The starting design was a helical minibinder of 85 residues, modelled against thiopurine S-methyltransferase from Hyalangium.

The target sequence: MESQFWHERWQQGQIAFHQPEVEKFLGAHFERLGLARGATVFVPLCGKSLDMLWLVSQGYQVVGVELSPIACEAFFSENRIEAATPVTEGPFRVHRAKHQPITLYEGDFFQLSARQTGPLAAFYDRASLIALPPAMRERYAEHFQREMLAPSTSGLLLTVAYQSNTFPGPPFSIPSEEVHRLWGERFQLEQVGQGEEVVGPPTQRISTAKSAWLLTPKAGR

The starting binder: MEELVDRAKEVAKELASGYSDDYDDGGYDFVEFQFLPLFYIDATDEDIENAVDKFIDLWLGEDVEDREELKEGFVAVVKELLENR

Backbone model:
Amino acid sequence: MESQFWHERWQQGQIAFHQPEVEKFLGAHFERLGLARGATVFVPLCGKSLDMLWLVSQGYQVVGVELSPIACEAFFSENRIEAATPVTEGPFRVHRAKHQPITLYEGDFFQLSARQTGPLAAFYDRASLIALPPAMRERYAEHFQREMLAPSTSGLLLTVAYQSNTFPGPPFSIPSEEVHRLWGERFQLEQVGQGEEVVGPPTQRISTAKSAWLLTPKAGR
Amino acid sequence: MEELVDRAKEVAKELASGYSDDYDDGGYDFVEFQFLPLFYIDATDEDIENAVDKFIDLWLGEDVEDREELKEGFVAVVKELLENR
Repeated sequence: MESQFWHERWQQGQIAFHQPEVEKFLGAHFERLGLARGATVFVPLCGKSLDMLWLVSQGYQVVGVELSPIACEAFFSENRIEAATPVTEGPFRVHRAKHQPITLYEGDFFQLSARQTGPLAAFYDRASLIALPPAMRERYAEHFQREMLAPSTSGLLLTVAYQSNTFPGPPFSIPSEEVHRLWGERFQLEQVGQGEEVVGPPTQRISTAKSAWLLTPKAGR
Repeated sequence: MEELVDRAKEVAKELASGYSDDYDDGGYDFVEFQFLPLFYIDATDEDIENAVDKFIDLWLGEDVEDREELKEGFVAVVKELLENR
């Protein structure tokens, strides 16, 4: 199912001819962050995200964090990426690709800091924030801002929004007000993409508003 | 137990076919996404069972056939994911 599912999506996409299917907003808007070649892009709660391969194809170094050892190992095996033997670095088991600039920190995002990853030029949040109930979203955003960000770090955030009490989540509804509440003190926020996504089981499907947000450092005071 | 786990995974694959097309993260398993919050707390057996019950009610219905076998399978899948973190 998963392989056939991604093959069908790849065939329907008009993305790069020799690249995995890229998320639409990632492909359309990430370059607007203006990052240098070789810039380090952080993907929180990354799972087996194929978007990491797209980021590498664009010339970035990619650092991910993922709690599941199964997902970390599957990312490499399913994409036929040769990984060095994982090494322990503090509370993390670190998986490094031998021939691509990809590093996966296997462990708890809430224990990760820039001391381990080095300074981040940007982050890409897809399917991370929207997976978290309210209390965890507070912890996530607070930890991210305190422990992961350099002054110049920017980001791309993908969200969905829908009316309260129409769907229990996940994905949880992250309306514009919530984006501003969580990130607006640290970042200048620009909504750069809008779309529609249907979520939920066949008997309770709802239409959601998809959004893409550029998060950039605020200019001086 | 292996058969119950395999059945639960097969059911999850069928549910995932109706998952959002354009937002679906190819690196993120449908089951892992649905239960992700449990990975970041000290989840008890009761937490897991309650989460699985809610998942079954939402995605399969309160009166789904073979509910107890499905629940046992999904609980085992979730426990495996949590133990392998």

The binder's second helix lay across the target, with F33 against target A127, I130, A131, P170 and P171, and Y40 against target L67, D108, F110 and M136. From the third helix, L58 reached target F167, P168 and P201. All the structures and binding effects here came from computation rather than measurement.

With the first substitution, F33Y, the binder was predicted to hold the target less firmly. The phenylalanine had occupied a nonpolar patch, and the mutant could not be placed reliably. Perhaps the added hydroxyl was costly to bury there.

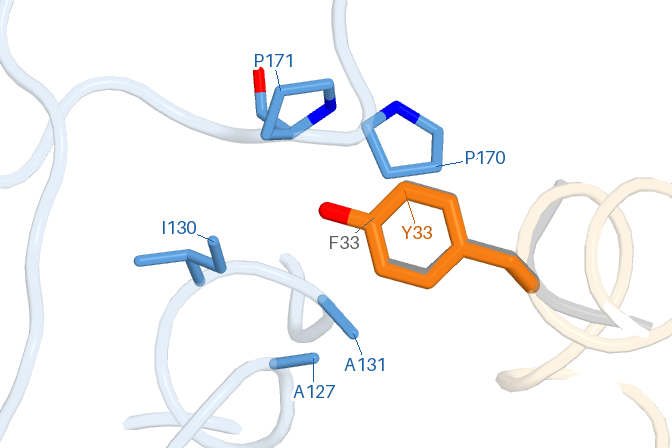
F33Y beside target A127, I130, A131, P170 and P171, with the old side chain gray, the new one orange and target residues blue. Here and below, any dashes link polar atoms that lie close in one sampled model; the text counts only contacts that most of the models share.

The complex bearing D24N and P37Y was predicted to be far looser than the starting one. Binder D24 had made a backbone hydrogen bond to target R126, while P37, in helix 2, had rested on target P133 and M136. No dependable pose emerged, and neither substitution could be blamed alone.

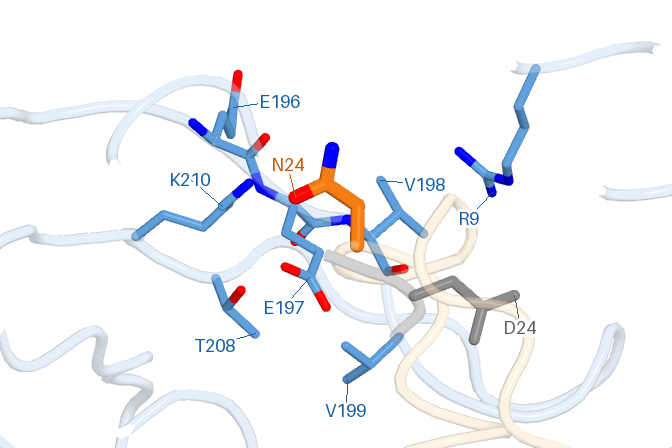
D24N, laid onto the earlier pose, near target R9, E197, V199 and K210.

The modelled interaction was essentially unaffected by D22E. In a shifted pose, this binder loop residue formed a salt bridge with target K210 but also approached target E23 and E197. Attraction and repulsion may have cancelled, and the starting design stayed.

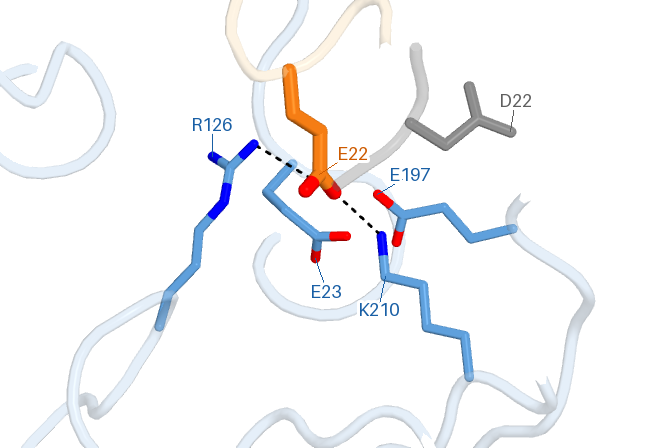
D22E near target E23, R126, E197 and K210, with the old binder laid onto the new pose.

As a result of E32Y and F33W, both in helix 2, predicted affinity was gained. Binder E32 had only grazed the target, whereas Y32 lay against target E66 and S68 and hydrogen-bonded to E66. W33 kept the phenylalanine's contacts and added a hydrogen bond to the backbone of target A127, so its indole plausibly offered both nonpolar surface and a well-placed donor. The pose shifted, and the pair went forward with shared credit.

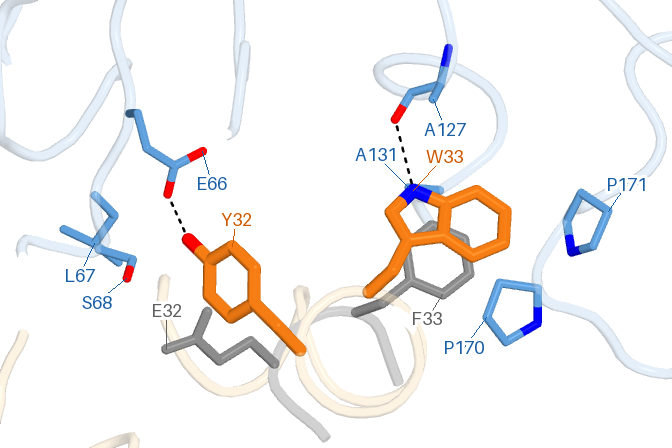
E32Y and F33W among target E66, S68, A127, A131, P170 and P171.

With L58F added, the binder was expected to grip the target more firmly. The ring kept the leucine's partners and also reached target T166, G200, Q204 and I206, apparently covering this broad patch more fully. This mutant became the best design so far.

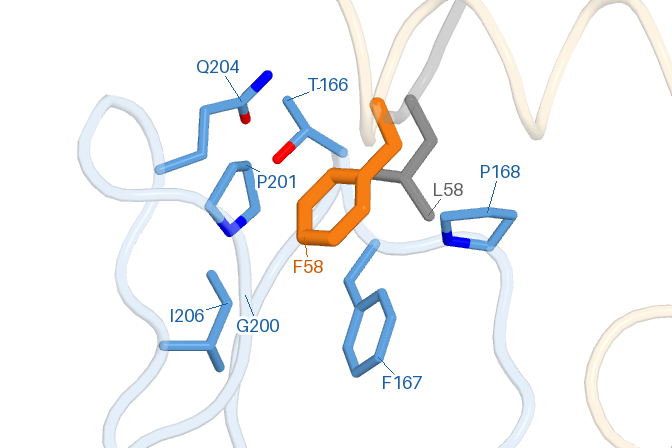
L58F against target T166, F167, P168, G200, P201, Q204 and I206.

The complex bearing D22P and I41Y was computed to be looser than with the best design so far. Neither binder loop position made much contact before or after, but the pose moved and binder Y23 left target P20. Proline may have constrained the loop, though its effect was not isolated.

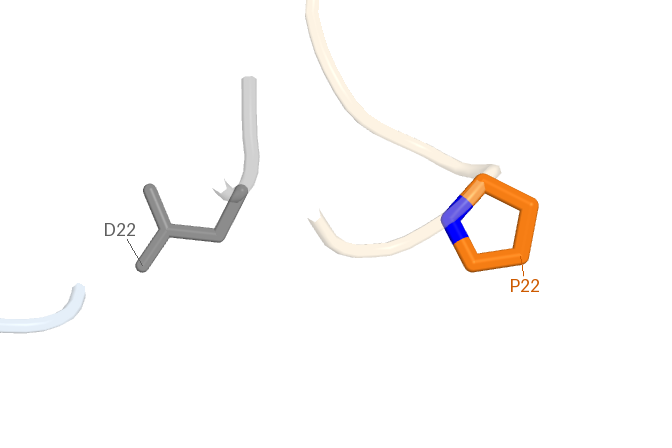
D22P, with the old binder laid onto the new pose and no target residue close enough to draw.

The predicted interaction suffered greatly in the W33D and Y40R mutant, which had no reliable pose. Binder W33 had covered the patch around target A131, and Y40 the one around target F110. Trading both rings for charges probably sacrificed much of that nonpolar burial.

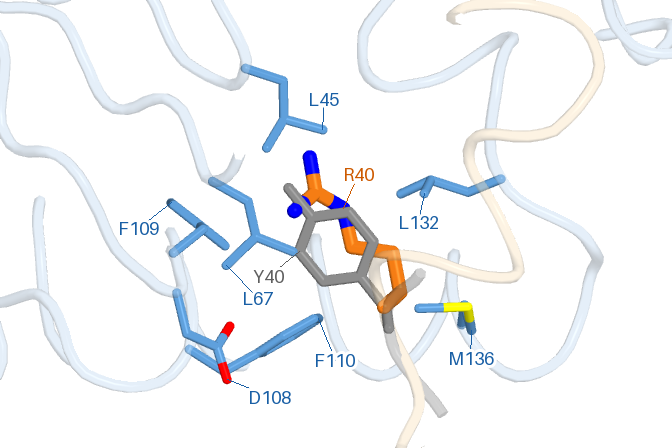
Y40R among target L45, L67, D108, F110 and M136.

With K13Y and Y28W, computed affinity was neither clearly gained nor lost. Binder position 13, in helix 1, had no lasting contact either way. In the binder's loop, Y28 had touched target W6 and I70 and hydrogen-bonded to S68, while W28 met target W10, I70 and A71. It looked like an even trade, and neither substitution was kept.

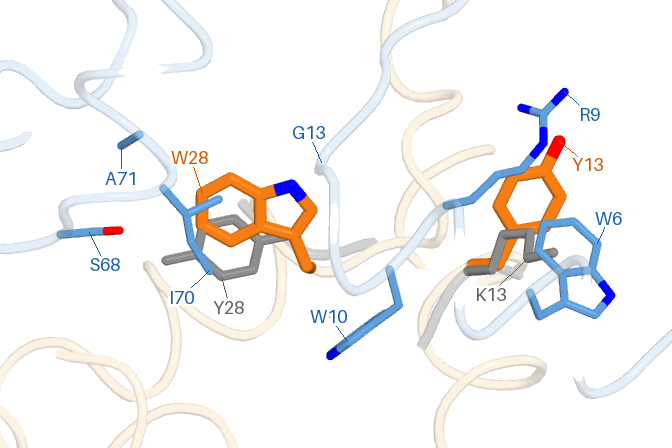
Y28W and K13Y with target W6, W10, S68, I70 and A71.

With F58L and N84M, the modelled binder held the target less firmly. M84, in helix 4, found target I70, but L58 retreated to target F167, P168 and P201. Given the earlier gain from L58F alone, losing the ring was the likelier cause.

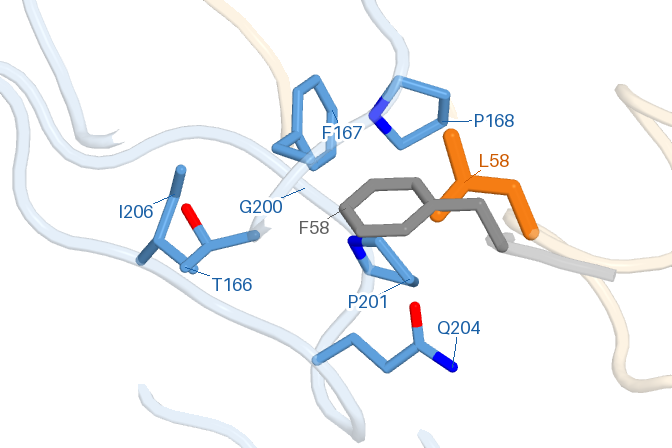
F58L beside target T166, F167, P168, G200, P201, Q204 and I206.

The complex carrying E2L and F39H was predicted to be looser than with the best design so far. Binder position 2 made no steady contact, and position 39, in helix 2, touched target L67 before and after. The more polar histidine may have suited that leucine less well, although the contacts did not settle the cause.

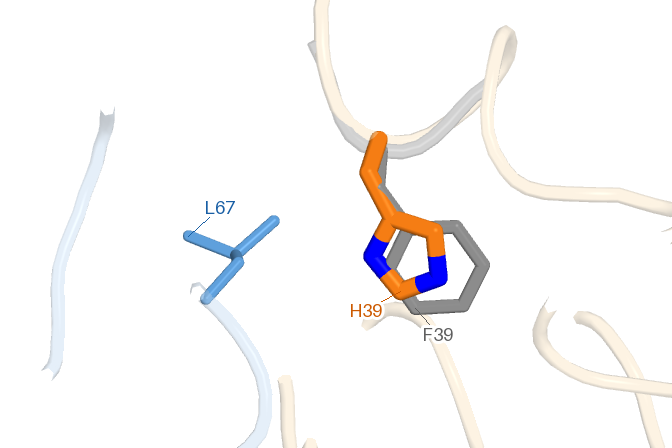
F39H next to target L67.

The computed interaction benefited from Q34R, in helix 2, and the substitution was kept. The contacts did not explain why. Binder Q34 had hydrogen-bonded to the backbone of target P170, whereas R34 only brushed G169 and P170, and the shifted pose lost a salt bridge between binder D29 and target K48.

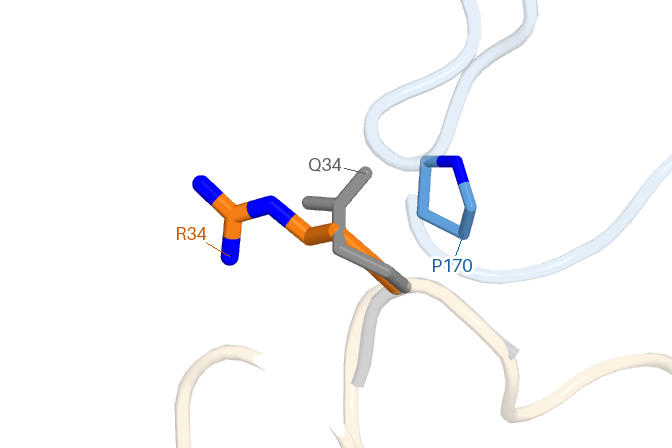
Q34R next to target P170.

As a result of Y28F and L36D, much predicted affinity was lost, and the binder's placement became uncertain. Y28F removed the hydroxyl that could bond to target S68, while L36D put a charge where helix 2 had skimmed target L45 and A131, both nonpolar. Either could have hurt.

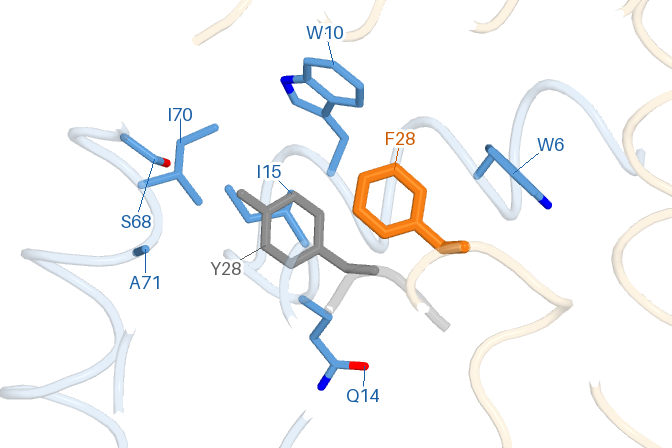
Y28F among target W6, W10, S68, I70 and A71.

With N84Q, the binder was expected to hold the target about as firmly. This helix 4 residue exchanged a hydrogen bond to target S3 for contact with I70, while binder Y28 slipped off target W10. The asparagine stayed.

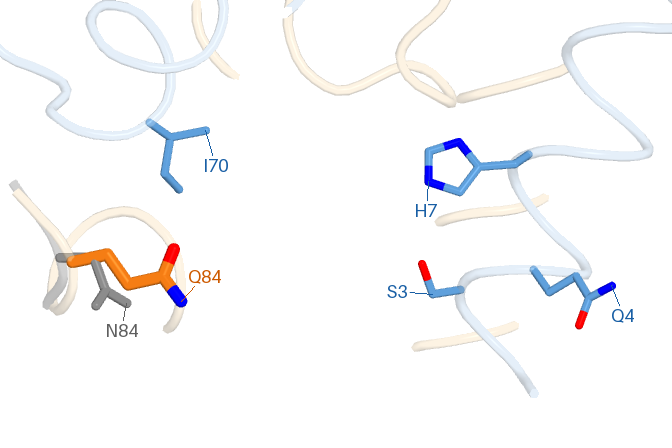
N84Q near target S3, Q4, H7 and I70.

The complex bearing K13R and G27K was predicted to be tighter than with the best design so far, and both went forward. Binder position 13 still lacked a steady partner. G27 had scarcely reached target W10, but K27 lay along target G47, S49 and A127, hydrogen-bonded to the backbones of L45, R126 and A127, and paired backbone to backbone with K48. Lysine's ammonium group suits backbone carbonyls, making it the likelier contributor, though it was never tested alone. As the pose shifted, binder Y23 gained target R126 and I130, and Y28 left its previous partners.

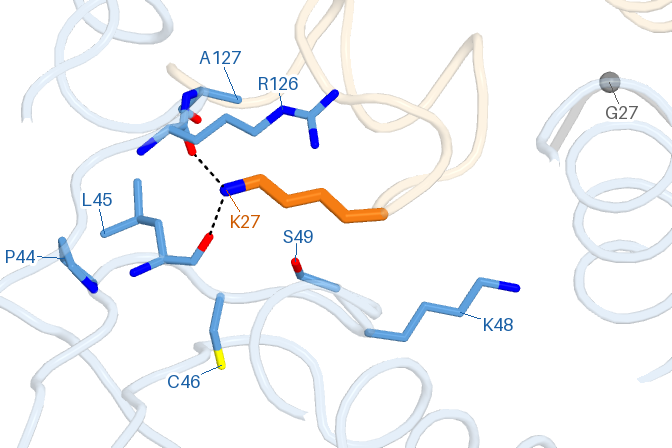
G27K among target L45, K48, S49, R126 and A127, with the old binder laid onto the new pose.

The modelled interaction was largely unaffected by D22H. This binder loop position went from glancing contact with target R126 and E197 to backbone hydrogen bonds with both. Why these brought no clear benefit was not evident, and the aspartate stayed.

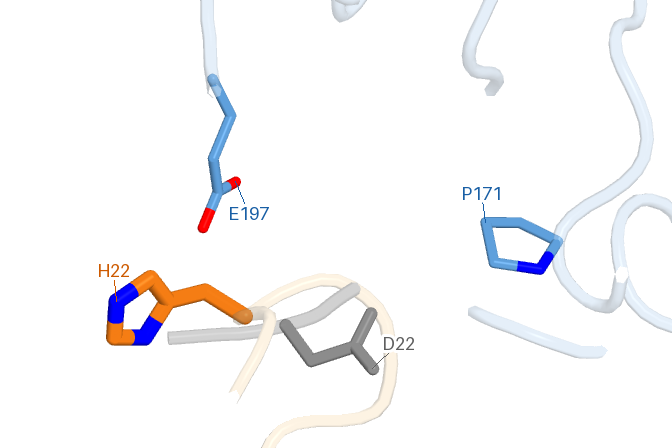
D22H near target P171 and E197.

The best design overall therefore carried K13R, G27K, E32Y, F33W, Q34R and L58F. It was predicted to bind far better than the start, with a confidently modelled interface.

Its sequence: MEELVDRAKEVARELASGYSDDYDDGKYDFVYWRFLPLFYIDATDEDIENAVDKFIDFWLGEDVEDREELKEGFVAVVKELLENR

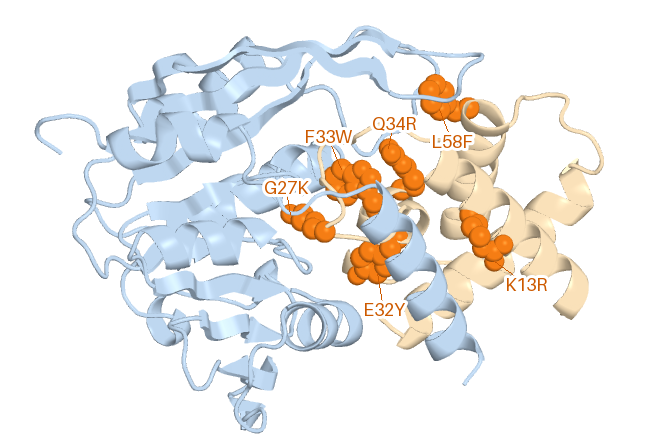
The final complex, with the target pale blue, the binder pale orange and the substituted side chains as orange spheres.

So what did this target want? The predictions favored aromatic binder side chains on its largely nonpolar patches: tryptophan at 33 against target A127, A131, P170 and P171, and phenylalanine at 58 around target F167 and P201. Binder Y23, Y32, P37, Y40 and W59 extended that surface. They also favored donors facing the target's backbone: lysine at 27, tyrosine at 28, which ended up bonded to target L45 and E66, and arginine at 34, which did bond to target P170 in the final model.

They disfavored tyrosine at binder position 33 and the smaller leucine at 58. Less certainly, because those substitutions came in pairs, they argued against charges at 33, 36 and 40, a bulky ring at 37, histidine at 39 and proline at 22.